Client: The target is a divalent cation transporter from Roseobacteraceae, or possibly one domain of it. The site spans loops, strands and helices.

Target sequence: MPYAAFTTLHDAQLARDLARTVVKERLAACVQIGQVTSVFRWDGAVQEEPEFRLLFKTSAEALPNLKARALSDHPYDEPAFWAVEMDTGSDSFFDWIHTETKG

Starting nanobody: QVQLVETGGGLVQPGGSLKLSCAASGSISSFRWMGWYRQAPGKQRELVATMSNNGRIVSEDSVKGRFTISRDNAKNTVYLQMNSLKPEDTAVYYCNAVGGSFHPLQYWGQGTQVTVSS

Folding the sequences together gives this model.
């Protein structure tokens, strides 16, 4: 079963480096990188900060190692990492995710 | 309270070398990533090189092969050895360390000037 997994971080080059690493190591078939604005409460106030969101397209088999790598390389003290199962998708896309995340 | 203090900047001729140092002090035990950004006049601040506490390095392509980042984790210190300096390396160099829970918390030094001119 494929998964969409996510993390966010502050720097474009670190985002690209992590994305390239996980694809090269077959931990994800694809990583999309998007610039987002994060809005959150910190230090008594609502803050707005630019971030980069990584969307990893991966398999159930690769997900534990993907999580470990993303957490290990992440610049924050406590990274946000989360994943959702892909409930449905085209067969060839799911087959491709499985093929590209085979160890 | 976290303070980052840079040293080692200065004026150097093209082709010369400088070594920057940045020591972190205050209520910290370590940072996962420490590194260097630079800002030239009229330009946005850009990453130069950054290094994780387990030795992973990310650096800008234009400095690869010329600049070497290293860390002494016991001293909470990051270094940037800059060789083969070019006039386009002229900038204020800022030490950076990153932390935070679920969102970024960045710490910056005051900056040190590097000027490369004949």
């Amino acid at each position: 079963m494929p998964y969409a997994a996510f993390t966010t971080l502050h720097d474009a080059q670190l985002a690209r480096d992590l994305a390239r690493t996980v694809v090269k190591e077959r931990l994800a078939a694809c990583v999309q990188i998007g610039q987002v604005t994060s809005v959150f409460r910190w230090d008594g106030a609502v803050q707005e900060e630019p971030e980069f969101r990584l969307l990893f397209k991966t398999s159930a088999e690769a997900l534990p190692n993907l999580k470990a790598r993303a957490l290990s390389d992440h610049p924050y003290d406590e990274p946000a990492f989360w994943a959702v199962e892909m409930d449905t998708g085209s067969d060839s896309f799911f087959d491709w995710i499985h093929t590209e995340t085979k160890g | 309270q976290v303070q980052l203090v840079e040293t080692g900047g200065g004026l150097v001729q093209p082709g010369g070398s400088l070594k920057l140092s940045c020591a972190a002090s205050g209520s910290i035990s370590s940072f996962r990533w420490m590194g260097w950004y630079r800002q030239a006049p009229g330009k946005q601040r850009e990453l130069v090189a950054t290094m994780s506490n387990n030795g992973r390095i990310v650096s800008e392509d234009s400095v690869k092969g010329r600049f070497t980042i290293s860390r002494d984790n016991a001293k909470n210190t990051v270094y940037l050895q800059m060789n083969s300096l070019k006039p386009e390396d002229t900038a204020v160099y800022y030490c950076n360390a990153v932390g935070g829970s679920f969102h970024p918390l960045q710490y910056w030094g005051q900056g040190t000037q590097v000027t490369v001119s004949s």

Consultant: The site includes the target's H74–A80 loop, aromatic F40 and W42, and a patch around H10 and L14. All structures and binding outcomes here are predictions, with no measurements behind them. Numbering is sequential along each chain, and every mutation alters the best binder so far, the parent.

Client: Trial 1 is R32K/P104F. Binder R32 hydrogen-bonds to the backbone of target L71, S72, H74 and Y76, while P104 rests against target H10, E49, E51 and Y76. What happens?

Consultant: Predicted binding is greatly reduced, with no reliable pose. Phenylalanine may fit poorly in proline's place, but the mutations are not separated.

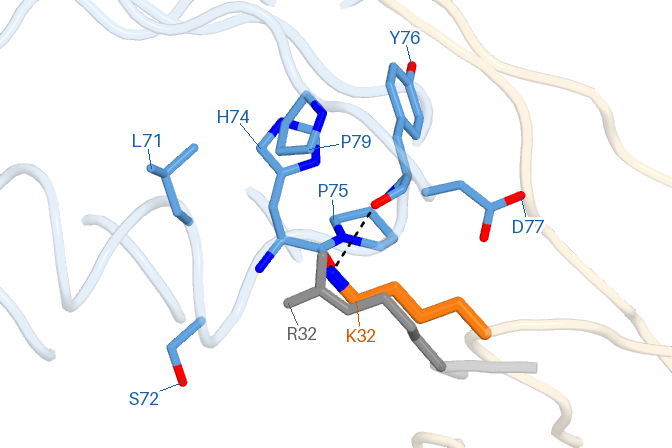
R32K near target L71, S72, H74 and Y76, with the old side chain gray, the new orange and target residues blue. Each close-up shows one of several predicted models, with close polar atoms joined by dashes; some don't hold up in repeat predictions, and the text doesn't count them.

Client: Trial 2 pairs that arginine with N54, which grazes target S72. How does R32V/N54T fare?

Consultant: The modelled interaction gets much weaker, and the binder's placement is uncertain. Valine cannot make arginine's side-chain hydrogen bonds, which may contribute.

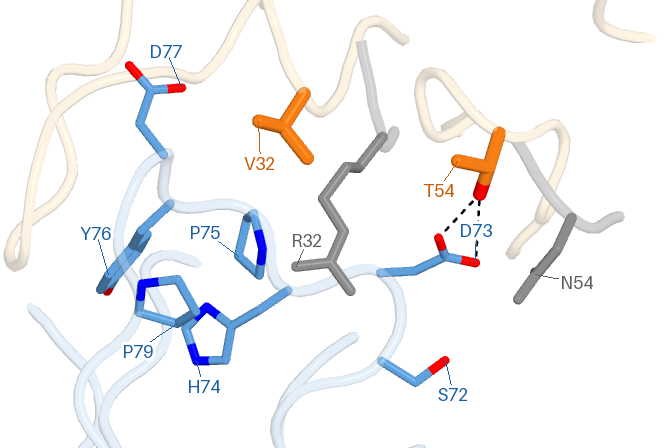
R32V/N54T beside target residues S72 through D77.

Client: Trial 3 is G100F/P104K, in CDR3. The glycine's backbone bonds to target D77 and E78, and the proline meets target H10 and Y76.

Consultant: It is far inferior by the score, without a dependable pose. Replacing flexible glycine and rigid proline together could distort the loop.

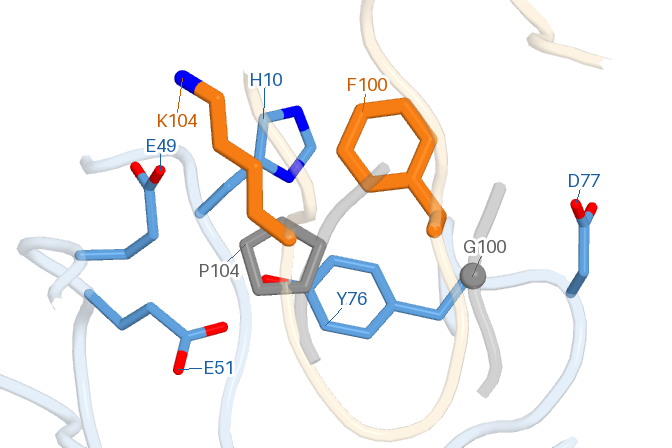
G100F/P104K with target H10, E49, E51, Y76 and D77.

Client: What about trial 4, R32A/S59E? Binder R32 holds the target backbone, and S59 only brushes target Q13.

Consultant: This is computed to be highly unfavorable, and no clear docking emerges. Losing arginine's bonds is plausible as a cause, though the added charge could also matter.

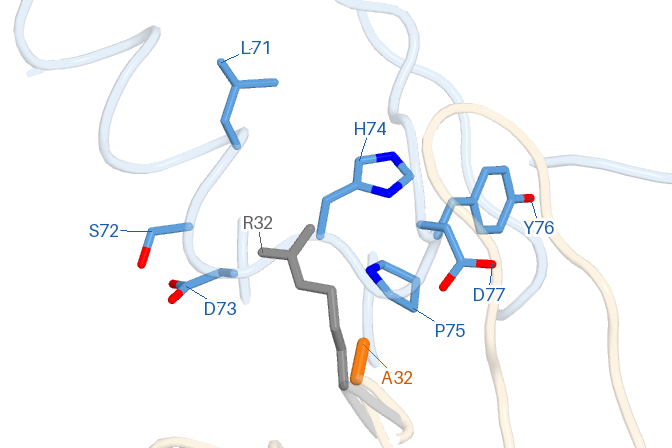
R32A laid onto the parent's pose, beside target L71 through D77.

Client: Trial 5 is G100K alone, at the glycine bonded to target D77 and E78.

Consultant: It is predicted to weaken binding sharply, leaving no trustworthy pose. Despite the nearby acids, this position probably needs glycine's size or flexibility more than a positive charge.

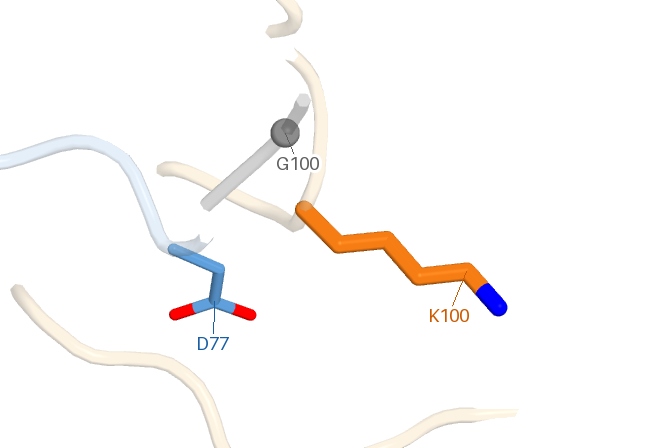
G100K next to target D77.

Client: Trial 6, R32D/R56K, changes the backbone-binding arginine and R56, which forms salt bridges with target D17 and D73 and bonds to T21.

Consultant: Predicted binding is much reduced, with the placement unresolved. Aspartate cannot donate bonds to backbone carbonyls, and lysine may reproduce only part of R56's network.

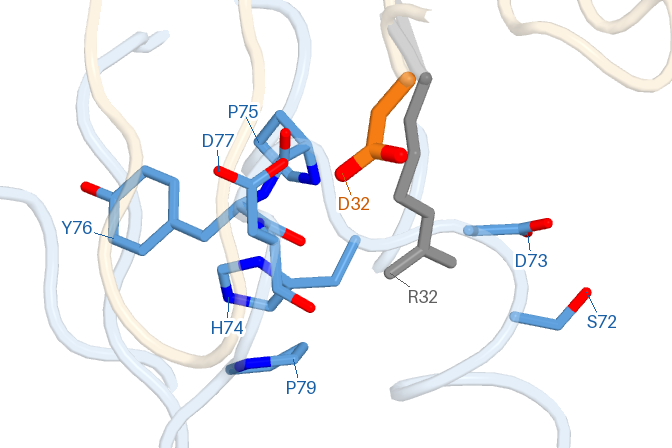
R32D overlaid on the parent's pose, near target S72 through D77.

Client: And trial 7, G99W? This glycine lightly touches target P75, Y76 and D77.

Consultant: The modelled interaction gets far weaker, with no convincing pose. Tryptophan may be too bulky here, or restrict the loop's bend.

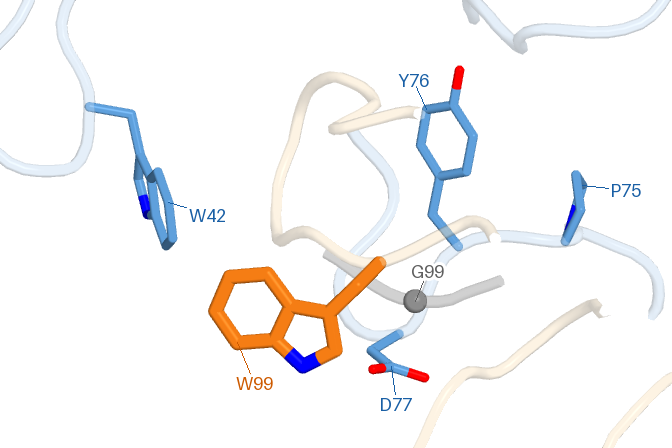
G99W among target W42, P75, Y76 and D77.

Client: Trial 8 is S59T, at the serine skimming target Q13.

Consultant: Predicted binding is essentially unchanged, so the parent stays. Threonine also skims Q13, while binder H103 loses contact with target W42. This peripheral position seems to tolerate a similar side chain.

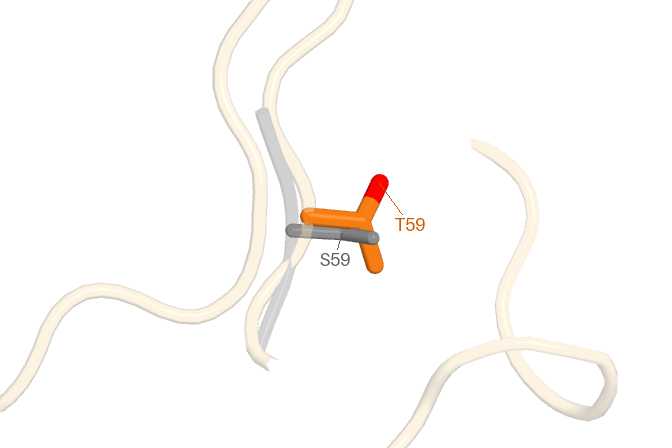
S59T, with no target residue close enough to draw.

Client: Trial 9 is W33Q/Q106T. The tryptophan lies against target P75, and the glutamine against target H10.

Consultant: The pair is computed to be very unfavorable, and its contacts cannot be reliably assigned. Lost packing at either position could be responsible.

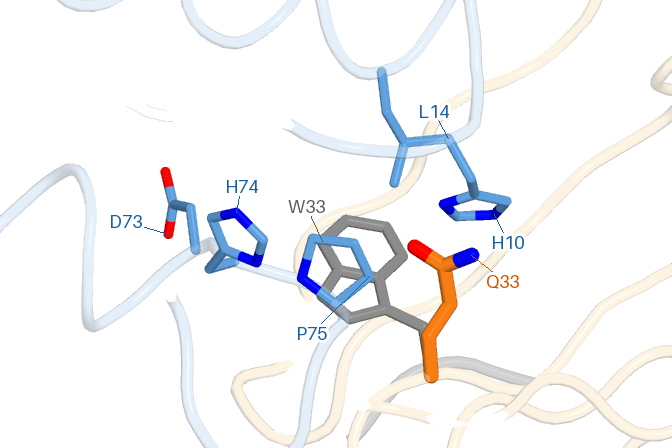
W33Q placed on the parent's pose, near target H10, L14 and P75.

Client: In trial 10, H103G/P104A, the histidine touches target F40 and W42, and the proline target H10, E49, E51 and Y76. What follows?

Consultant: Predicted binding is severely reduced, without a credible pose. Smaller residues probably sacrifice packing and loosen CDR3.

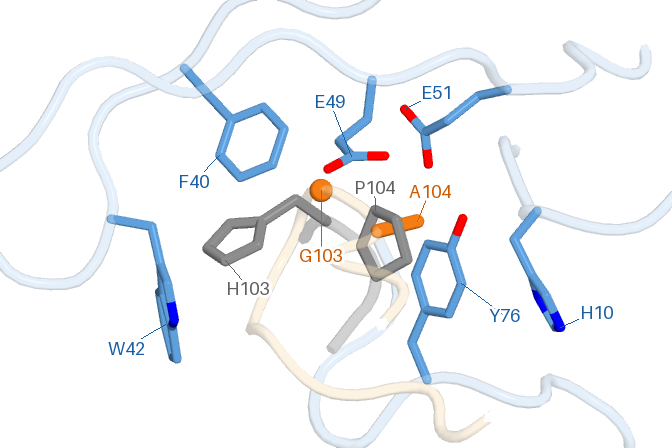
H103G/P104A facing target H10, F40, W42 and Y76.

Client: Trial 11 is R32K/S101I, still on the starting design. The arginine bonds to the target backbone, and the serine to target E78.

Consultant: Predicted binding is improved, and this becomes the parent. K32 keeps backbone bonds to target L71, S72 and H74. I101 contacts target E78 and W42, while binder H103 leaves W42. Hydrophobic packing by isoleucine may outweigh the lost bonds, though neither mutation is isolated. Since lysine is tolerated here, P104F looks the likelier problem in trial 1.

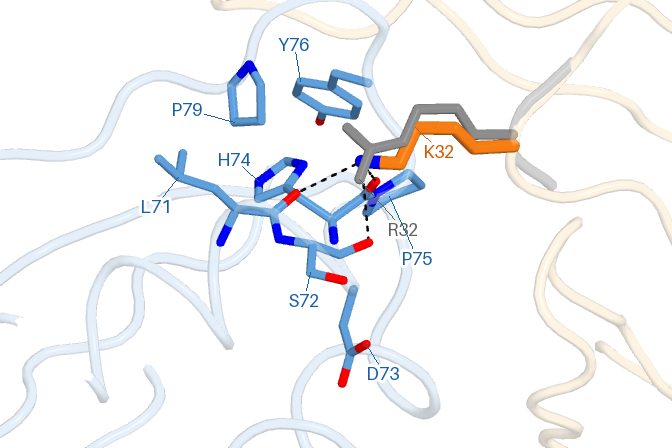
R32K alongside target L71, S72, H74 and Y76.

Client: Trial 12 is L105Y. In this parent, the leucine has no consistent target contact.

Consultant: It is much inferior by the score. Y105 reaches target W42 and bonds to D77, but binder K32 loses its bond to target L71, and binder T50 leaves target L14. Accommodating the ring may strain the remaining interface.

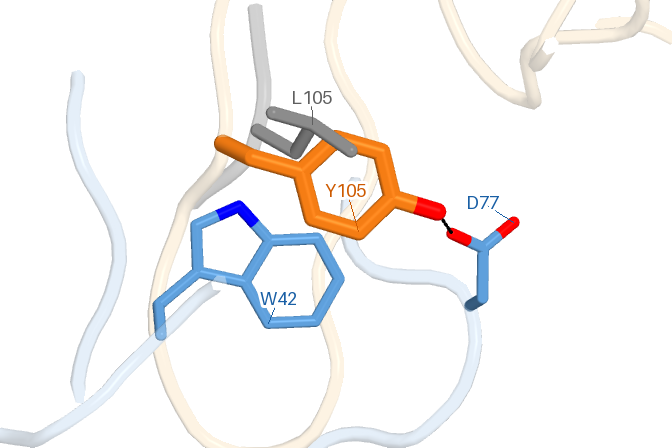
L105Y with target W42 and D77.

Client: Trial 13 is W33S/L105Y. Unlike that leucine, W33 is engaged, touching target L14 and P75 and bonding to D73's backbone.

Consultant: The modelled interaction gets much stronger, and both mutations carry forward. The binder shifts: Y105 nestles against target F40, W42, Q47 and E49, while S33 scarcely reaches target H10. Binder S27 bonds to target D43, and I28 meets target W42 and D43. Binder K32 loses its bonds to target L71 and H74, and binder L47 leaves target Q13. Given L105Y's result alone, shrinking W33 probably permits a pose that suits tyrosine. W33S alone is untested.

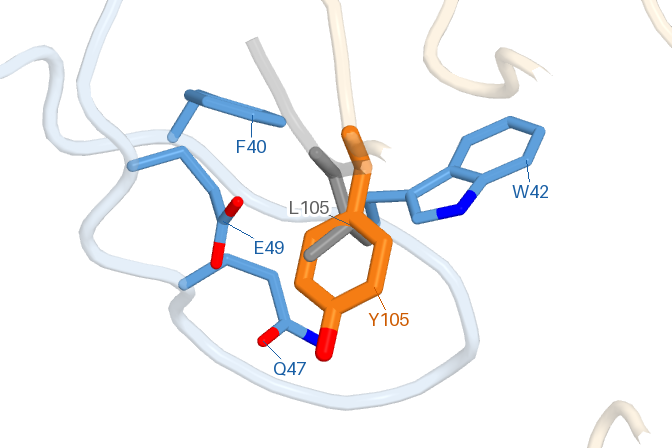
L105Y against target F40, W42, Q47 and E49, with the old binder laid onto the new pose.

Client: What does F102L do in trial 14? The phenylalanine sits on target P79 and A80.

Consultant: It is predicted to weaken binding greatly. Leucine makes only glancing contact with target Y76, E78, P79 and A80, suggesting that this patch needs the ring's reach and broad face.

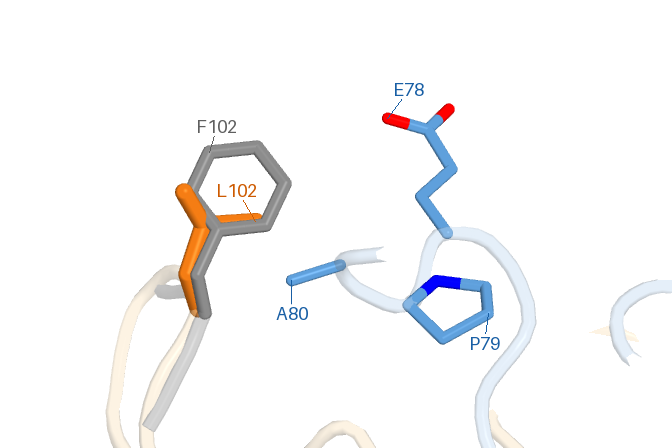
F102L by target E78, P79 and A80.

Client: Trial 15 is G99F/Y105G. The glycine now grazes target W42, and the tyrosine covers target F40, W42, Q47 and E49.

Consultant: Predicted binding is reduced. The pose moves, with F99 meeting target W42 and D77 and G105 making no steady contact. Binder K32 gains contacts around target P75, but binder S27 and I28 lose their hold on target D43. The new ring apparently cannot offset the losses.

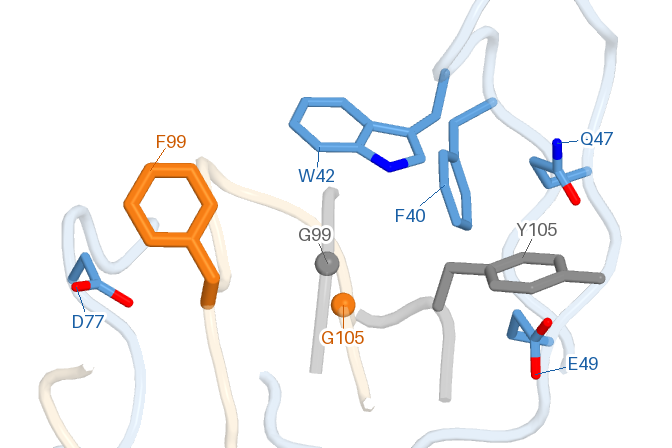
G99F/Y105G near target F40, W42, Q47, E49 and D77.

Client: Trial 16 is V58F, at a CDR2 valine touching target L14.

Consultant: This is superior by the score and becomes the parent. F58 keeps target L14 and adds D73, H74 and P75, perhaps filling space vacated by binder W33. Binder R56 gains a salt bridge to target D77, although binder Y37 loses a bond to target H10.

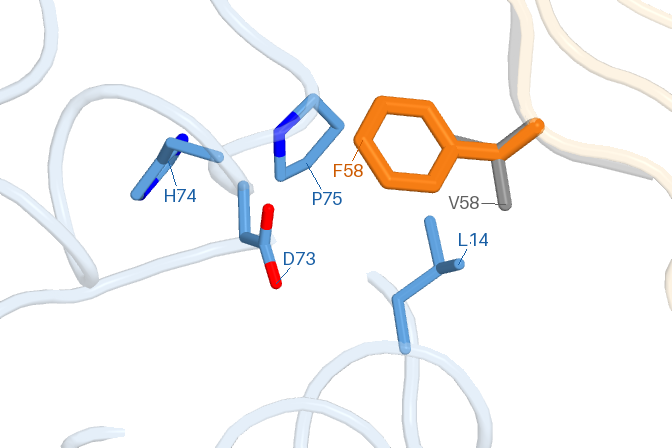
V58F with target L14, D73, H74 and P75.

Client: Trial 17 is N53T/G100Q. The asparagine's backbone bonds to target D77, and the glycine now just brushes target W42.

Consultant: It is computed to be strongly unfavorable. T53 loses that bond, Q100 still only brushes W42, and binder V98 leaves target Y76. Other contacts form, including binder I101 with target F40, so contacts alone do not explain so large a drop. Altered loop shape may contribute.

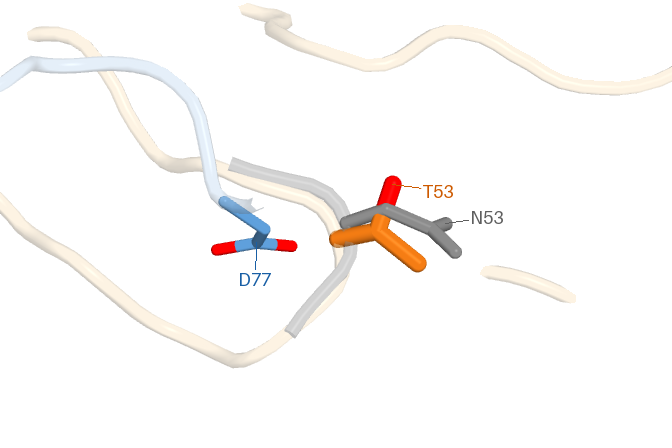
N53T beside target D77.

Client: Which design is best overall?

Consultant: The trial 16 design, carrying R32K/W33S/V58F/S101I/L105Y. Its predicted binding is greatly improved over the start, and its interface is modelled with confidence.

Final sequence: QVQLVETGGGLVQPGGSLKLSCAASGSISSFKSMGWYRQAPGKQRELVATMSNNGRIFSEDSVKGRFTISRDNAKNTVYLQMNSLKPEDTAVYYCNAVGGIFHPYQYWGQGTQVTVSS

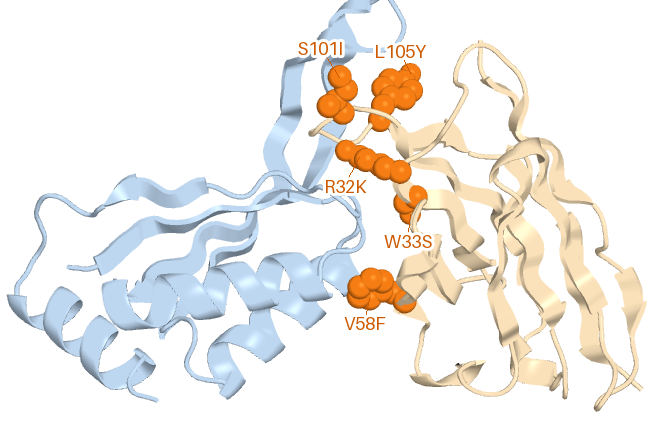
The final complex, with the target pale blue, the binder pale orange and side chains differing from the start as orange spheres.

Client: What does this target want from a binder?

Consultant: The predictions favor aromatic rings on three patches: binder F58 on target L14 and P75, F102 on target P79 and A80, and Y105 on target F40 and W42, the last paired with a small residue at binder position 33. Hydrophobic binder I28 and I101 also cover target W42, while binder H103 and P104 meet target E51. In CDR2, polar S52, N53 and N54 and positive R56 surround target D77.

They favor keeping binder position 32 long and basic, and retaining P104, though that evidence comes from paired mutations. They disfavor bulk at binder G99 or G100, trimming F102, and introducing Y105 while W33 remains.